# Side-chain edits in a minibinder against a Synergistales BFN domain

## The starting design

The starting design was a 76-residue minibinder that laid its β-sheet against a BFN domain-containing protein from Synergistales. All structures were computer models, and every binding outcome below is a prediction drawn from them, not a measurement.

Target sequence: MPDSPVLGYITVNADGDGFRGAALVVDHRGIPLDFRYTDAVSPTRLERVLYGDALEIYVREEVILGSLLDAVEESPNIWICGDRHLLEPVSNRAKCLAVTLEGANRNSLEEPGALSPMPEEGYYLLQVSLMGPPCRLSVLSESDSSKAASILVDAGATMDVLEPFNRIDRAIESLE

Starting binder sequence: MEKFILTKEEAKKVAKAFKDAGFTGYSNNGESFDEILIDMDEDNKALYMSKDVDGYTIQAAIHKKGDNWVLYLQVR

Predicted starting complex, target first:
């Protein structure tokens, strides 16, 4: 019997004139195993000059994302990212499958695990559970879609795989 | 997860029973129970319902499958 999946959630959002990141790792029932977050990170005046158009990439990928992944003490089977631009850096730094996942306003597919390519390359409609509508899944490569679907469906039997994003938002709001 | 095949009329009665039992629910289009009970055959092809009881979540879903409506039940 394979072990129950461990799911990582990672986000980087605008916060004032800078950015803030958070990472939440849960078990297959959604019980938290680790939670890390940053303060709002504002680039310095020198960094704004030196990085120019690349400033957001540097702050998000090197400063915030790097510090979160270095701090997390758990090893998830999958990283579920808040934005698609996080997929490559998370996959490279964590050596782990990285995806985005969000609710889709579409009709249900037939069974849990049903996976249908969407017109946009790298995007799929995935029925994680029949207890809710399908999700829009995005991946870096086509082969990742079936791997991700398997993990997400297994977790979806015992948790709402989108709920942890809301939990991150509430946790950050409570920090004021 | 248990599965029950229903007629349209049976599915409406079951959905109403869940509503009366205090479940919250929404359709695949995000519409409320009242709209679903009226317009189940048109744009509303799935109803998702849940209620938290003593630390457990009781989940139900009714999906239109061809001419039938199928009820799925799960406790989380």
């Amino acid at each position: 019997m394979p072990d129950s999946p461990v799911l990582g959630y990672i986000t980087v959002n605008a916060d004032g004139d800078g950015f803030r990141g958070a990472a939440l790792v849960v078990d297959h029932r959604g019980i938290p195993l680790d939670f890390r977050y940053t303060d709002a990170v504002s680039p310095t005046r020198l960094e704004r000059v030196l990085y120019g158009d690349a400033l957001e990439i540097y702050v998000r990928e090197e400063v915030i994302l790097g510090s979160l992944l270095d701090a997390v003490e758990e090893s998830p089977n999958i990283w579920i990212c808040g934005d698609r631009h996080l997929l490559e850096p998370v996959s490279n730094r964590a050596k782990c499958l990285a995806v985005t996942l969000e609710g889709a306003n579409r009709n249900s597919l037939e069974e849990p695990g049903a996976l249908s390519p969407m017109p946009e390359e790298g995007y799929y409609l995935l029925q994680v559970s029949l207890m809710g509508p399908p999700c829009r899944l995005s991946v870096l490569s086509e082969s990742d879609s079936s791997k991700a679907a398997s993990i997400l469906v297994d977790a979806g039997a015992t948790m709402d795989v989108l709920e942890p994003f809301n939990r991150i938002d509430r946790a950050i709001e409570s920090l004021e | 997860m248990e599965k029950f095949i229903l007629t349209k009329e049976e599915a409406k009665k079951v959905a109403k029973a869940f509503k009366d039992a205090g479940f919250t629910g929404y359709s695949n289009n995000g519409e409320s129970f009242d709209e679903i009970l009226i317009d189940m055959d048109e744009d509303n092809k799935a109803l998702y319902m849940s209620k938290d009881v003593d630390g457990y979540t009781i989940q139900a879903a009714i999906h239109k499958k061809g001419d039938n409506w199928v009820l799925y039940l799960q406790v989380r």

The sheet faced a target loop running from Leu130 to Pro133. Binder residues Met1, Tyr48, Gln59 and Ala61 surrounded target Met131, while binder His63 and Tyr72 lay against target Leu130, and binder Tyr26 and Tyr48 against target Pro133. On one flank, binder Asn28, Tyr48 and Lys65 made polar contacts with target Asn107, Ser108 and Glu110, respectively. On the other, binder Gln74 and Arg76 reached target Ala157 to Met159.

Each mutant was built from, and compared with, the best design up to that point, called the parent.

## The sheet face and the two target loops

Applied to the starting binder, A61I was predicted to be severely detrimental to binding. Ala61, on the binder's fourth strand, had rested against target Met131, and the mutant gave no reliable bound model. Isoleucine is also nonpolar, but larger and β-branched, so the likely explanation was a lack of room. A small side chain here probably let the methionine sit close to the sheet. Alanine was kept.

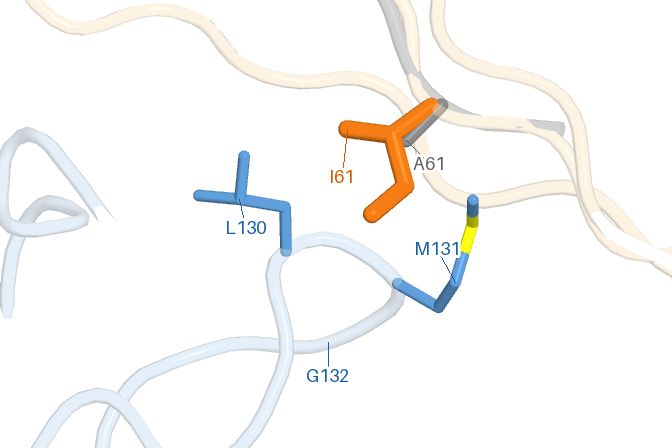
A61I near target Leu130, Met131 and Gly132, with the mutant overlaid on the parent's pose, the old side chain in gray, the new one in orange and target residues in blue. In every panel, a dashed line is a polar contact in that particular model; the description keeps to bonds found in a majority of the models.

As modelled, K65E was a loss for binding. Lys65, further along the same strand, had formed a salt bridge with target Glu110 and a hydrogen bond to its backbone. The mutant could not be placed on the target with confidence. Glutamate cannot donate that hydrogen bond and would bring a negative charge toward another, either of which could have accounted for the loss. The parent was unchanged.

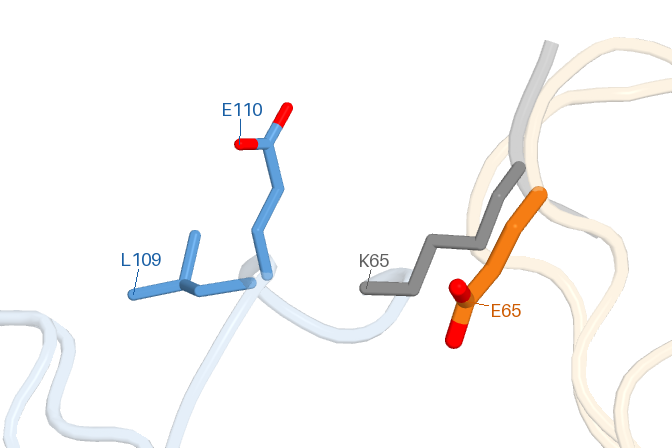
K65E beside target Leu109 and Glu110.

With Y26L, the binder was predicted to hold the target about as well as the parent did. Tyr26, on the second strand, had lain against target Pro133, whereas leucine made no persistent contact. Elsewhere, the backbone of binder Asn44 gained a hydrogen bond to target Ser108. Aromatic rings pair well with proline, but this pairing appeared to be dispensable, or was offset by the new bond. The edit was not adopted.

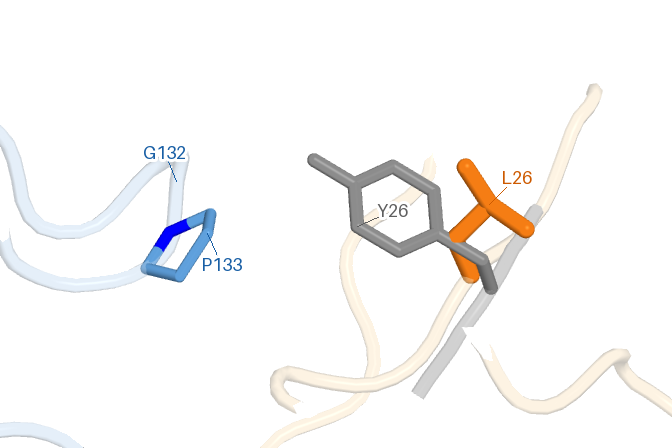
Y26L beside target Gly132 and Pro133.

For A17L together with H63W, the prediction was weaker binding. Ala17, in the binder's first helix, had no regular contact with the target. His63, on the fourth strand, had both touched target Leu130 and hydrogen-bonded to its backbone. No dependable complex emerged for the mutant. Tryptophan may have been too bulky to reproduce that arrangement, although the larger helix residue could also have disturbed the binder's fold. Both edits were dropped.

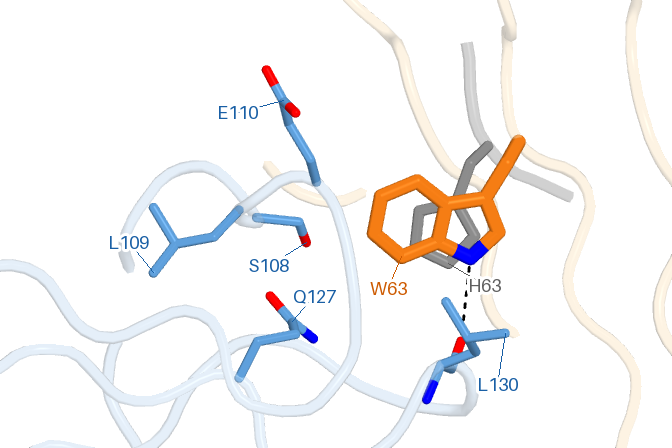
H63W among target Ser108, Leu109, Glu110, Gln127 and Leu130.

Applied to this binder, Q59M was predicted to benefit binding. Both the old glutamine and the new methionine, on the fourth strand, lay against target Met131. Replacing a polar amide with a flexible thioether plausibly gave that nonpolar side chain a better partner and avoided burying polar atoms. Contacts also appeared elsewhere: binder Asn28 met target Pro133, the backbone of binder Asn44 bonded to target Ser108, and binder Arg76 bonded to the backbone of target Gly156. This mutant became the parent.

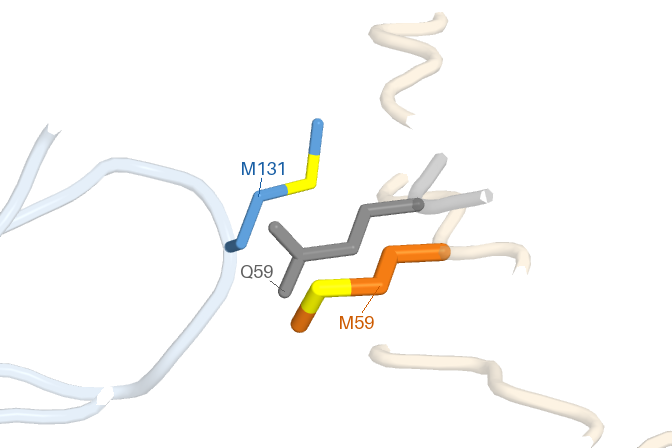
Q59M against target Met131.

## In and around the Leu130–Pro133 patch

By the models' reading, L37E was a loss for binding. Neither leucine nor glutamate at this position in the binder's second helix made lasting contact with the target. Binder Asn28 nevertheless lost its contacts with target Arg106 and Pro133, while binder Tyr48 gained a hydrogen bond to target Ser108 and binder Gln74 met target Met131. The effect was presumably indirect, perhaps because a charge in place of a nonpolar residue altered how the helix supported the binding face. Leucine stayed.

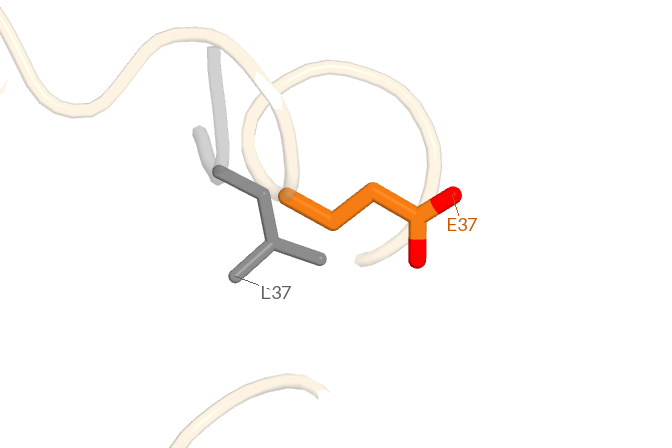
L37E, with the parent overlaid on the mutant's pose and no target residue near enough to be drawn.

With H63Q, the binder was expected to bind far more loosely. In the current parent, His63 linked the two target loops, hydrogen-bonding to Ser108 and to the backbone of Leu130 while also leaning on Leu130. The mutant had no trustworthy docked arrangement. Glutamine can donate and accept hydrogen bonds, but lacks the flat, rigid imidazole ring. Together with the earlier tryptophan mutant, this suggested that the site needed histidine's particular size and geometry. The edit was rejected.

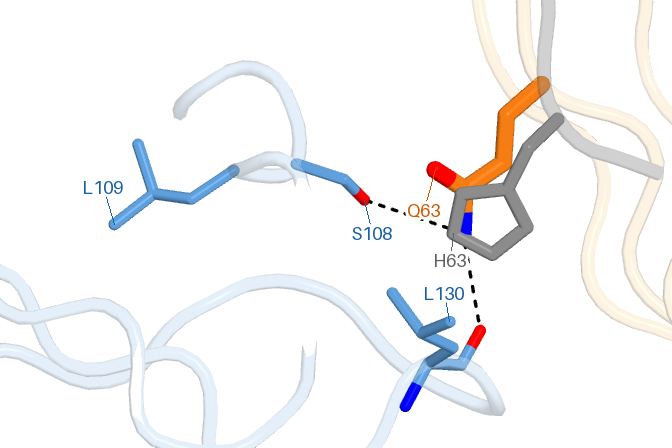
H63Q near target Ser108, Leu109 and Leu130.

The computed call for Y48W was that binding went down. Tyr48, on the binder's third strand, had covered target Met131, Gly132 and Pro133 and hydrogen-bonded to the Gly132 backbone. Tryptophan covered the same residues but bonded to the backbone of target Leu130 instead. Binder Asn28 lost its contact with target Pro133, and binder Asn44 and His63 each lost a hydrogen bond to target Ser108. The larger ring seemed to fit only at its neighbours' expense, and it was not retained.

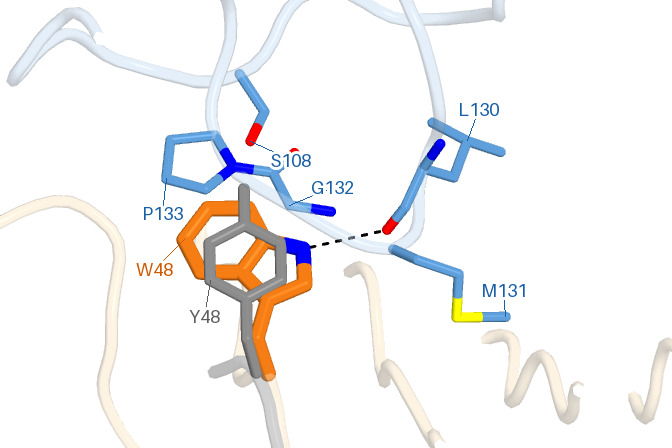
Y48W with target Ser108 and Leu130 to Pro133.

Applied together, M59R and L73Y were predicted to be detrimental to binding. Arginine still lay against target Met131, and binder position 73, on the fifth strand, only grazed that residue as either leucine or tyrosine. Hydrogen bonds were lost from binder Asn44 and His63 to target Ser108, and from binder Arg76 to the backbone of target Gly156. A charged group beside Met131 would be a poor match, consistent with methionine having outperformed glutamine, but the two edits were not tested separately. Neither was kept.

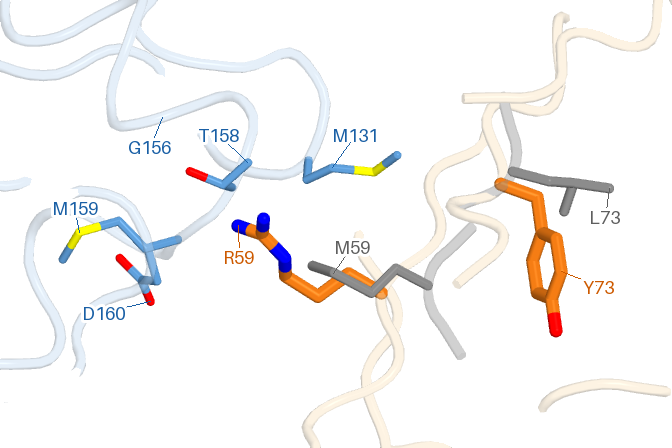
M59R and L73Y near target Met131, Gly156 and Thr158 to Asp160.

In the models, V14L combined with H63K was a large loss for binding. Val14, in the binder's first helix, had not engaged the target, whereas His63 had bridged target Ser108 and Leu130. The mutant's position on the target was left uncertain. A long, flexible, charged lysine would be unlikely to mimic the ring, which agreed with the other substitutions at this site, though a contribution from V14L could not be excluded. The Q59M design remained the parent.

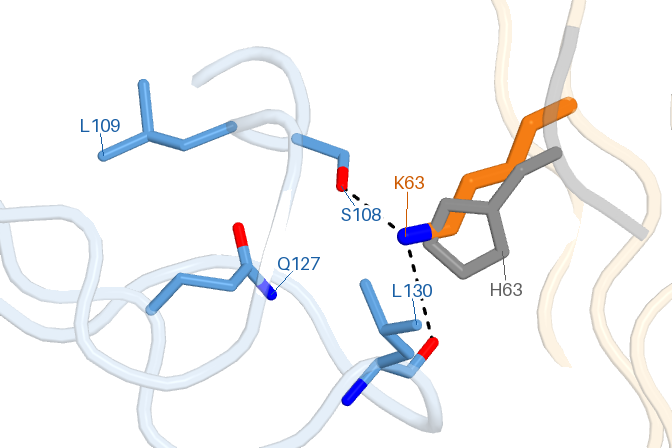
H63K among target Ser108, Leu109, Gln127 and Leu130.

## The fifth strand

With Y72I and R76E, the binder was predicted to bind much more loosely. Tyr72 had lain against target Leu130, and the binder's C-terminal Arg76 had contacted target Met159 and hydrogen-bonded to the backbone of target Gly156. Modelling did not settle on a credible complex. Isoleucine offers less surface than tyrosine, and glutamate cannot donate to a backbone carbonyl and might be repelled by nearby target Asp160. Either edit could have been responsible, and both were discarded.

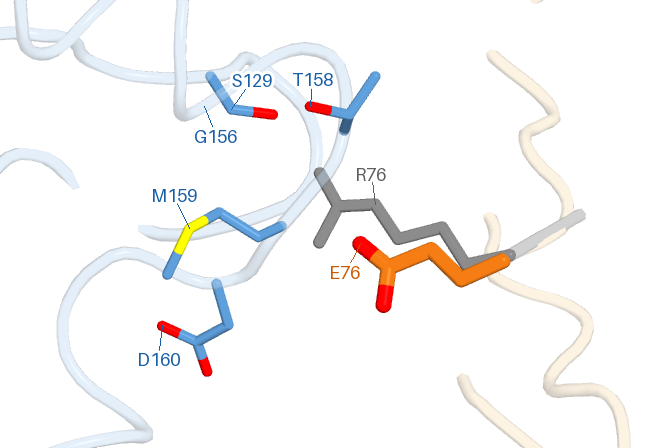
R76E near target Ser129, Gly156 and Thr158 to Asp160, with the mutant overlaid on the parent's pose.

## The second and third strands

For T24S together with N44G, the computed call was that binding went up. Binder position 24, on the second strand, had no sustained target contact before or after. At position 44, on the third strand, glycine preserved asparagine's backbone-to-backbone hydrogen bond with target Ser108, although a further backbone bond to that serine was lost. Binder Tyr48 gained a hydrogen bond to the same serine as binder His63 lost one. These exchanges did not clearly explain the gain. Glycine may have eased the backbone pairing, but neither edit was isolated. Both were carried into the new parent.

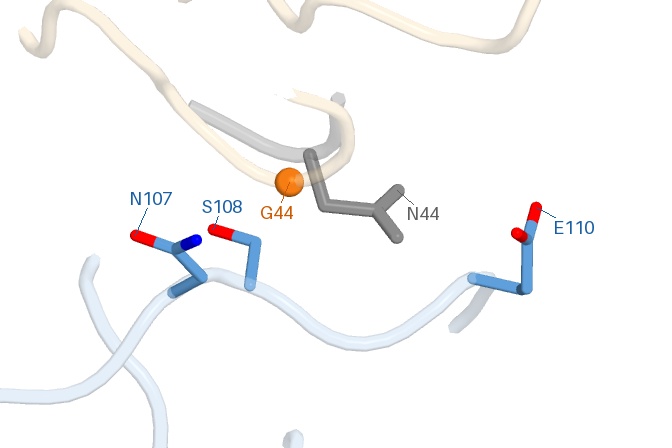
N44G beside target Asn107, Ser108 and Glu110.

Applied to that parent, Y48F was predicted to be beneficial. Removing the hydroxyl eliminated hydrogen bonds to target Ser108 and the backbone of target Gly132, but the ring still covered target Met131, Gly132 and Pro133. Binder Asn28 and His63 now bonded to target Ser108 instead. Considered alongside tryptophan, this implied that the position was best served by a compact aromatic ring that left the hydrogen bonding to its neighbours. The mutant became the parent.

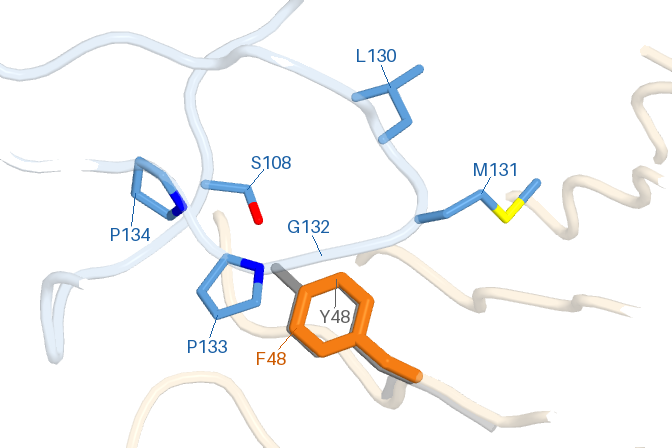
Y48F with target Ser108 and Leu130 to Pro134.

## Positions away from the contact surface

As modelled, E31D made no real difference to binding. This binder loop position had no consistent target contact with either acid, and the edit shortened the side chain while preserving its charge. Binder Asn28 picked up a contact with target Asn107, without evident benefit. Glutamate was kept.

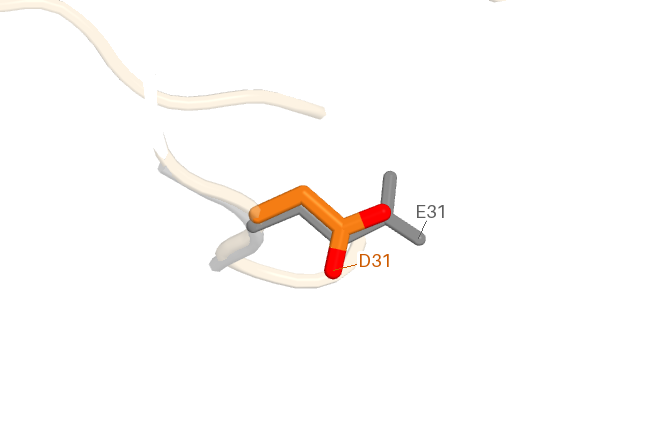
E31D, with no target residue close enough to be shown.

With Y56F, the binder was expected to bind much as the parent did. Neither ring at this fourth-strand position engaged the target in a lasting way, so the hydroxyl apparently had little to contribute or to obstruct. The parent stood.

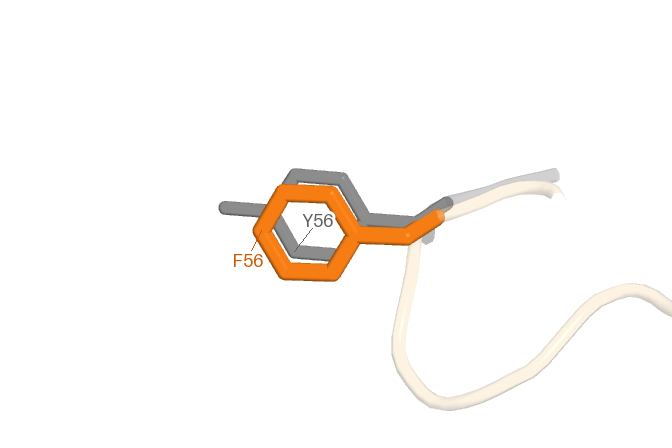
Y56F, with no target residue within drawing range.

## The resulting design and the target's preferences

The best design overall carried T24S, N44G, Y48F and Q59M. It was predicted to bind far better than the starting design, and its interface was modelled with confidence.

Final binder sequence: MEKFILTKEEAKKVAKAFKDAGFSGYSNNGESFDEILIDMDEDGKALFMSKDVDGYTIMAAIHKKGDNWVLYLQVR

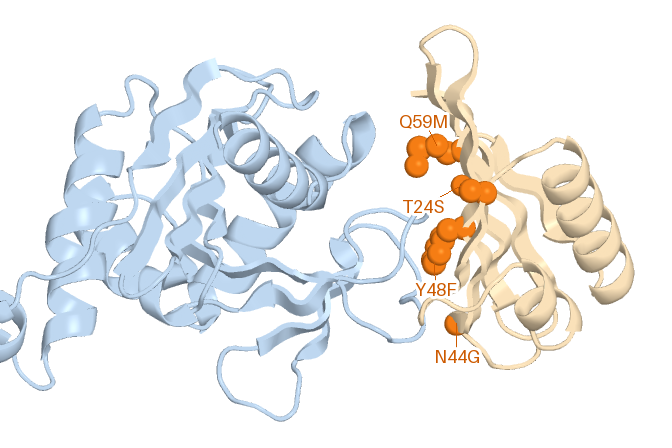
The whole final complex, with the target in pale blue, the binder in pale orange and the side chains that differ from the start as orange spheres.

The predictions favored a close, nonpolar fit around target Met131 to Pro133, supplied by a small residue at binder position 61, methionine at 59 and phenylalanine at 48. They favored histidine at binder position 63, between target Ser108 and Leu130, where every mutant carrying a replacement fared worse. The best design also paired its backbone with target Ser108 through Gly44, an edit supported only jointly with T24S.

At the margins, the predictions favored keeping binder Lys65 near target Glu110, although only its hydrogen bond to the backbone remained in the final model. They also favored keeping binder Tyr72 against target Leu130 and binder Arg76 by target Gly156 and Met159, with the caveat that these two were changed only together. Binder positions 26, 31 and 56 tolerated the substitutions tried. The models argued against extra bulk at binder positions 48 and 61, against glutamate at 65 or in place of the non-contacting Leu37 and, less certainly, against arginine at 59 or glutamate at 76.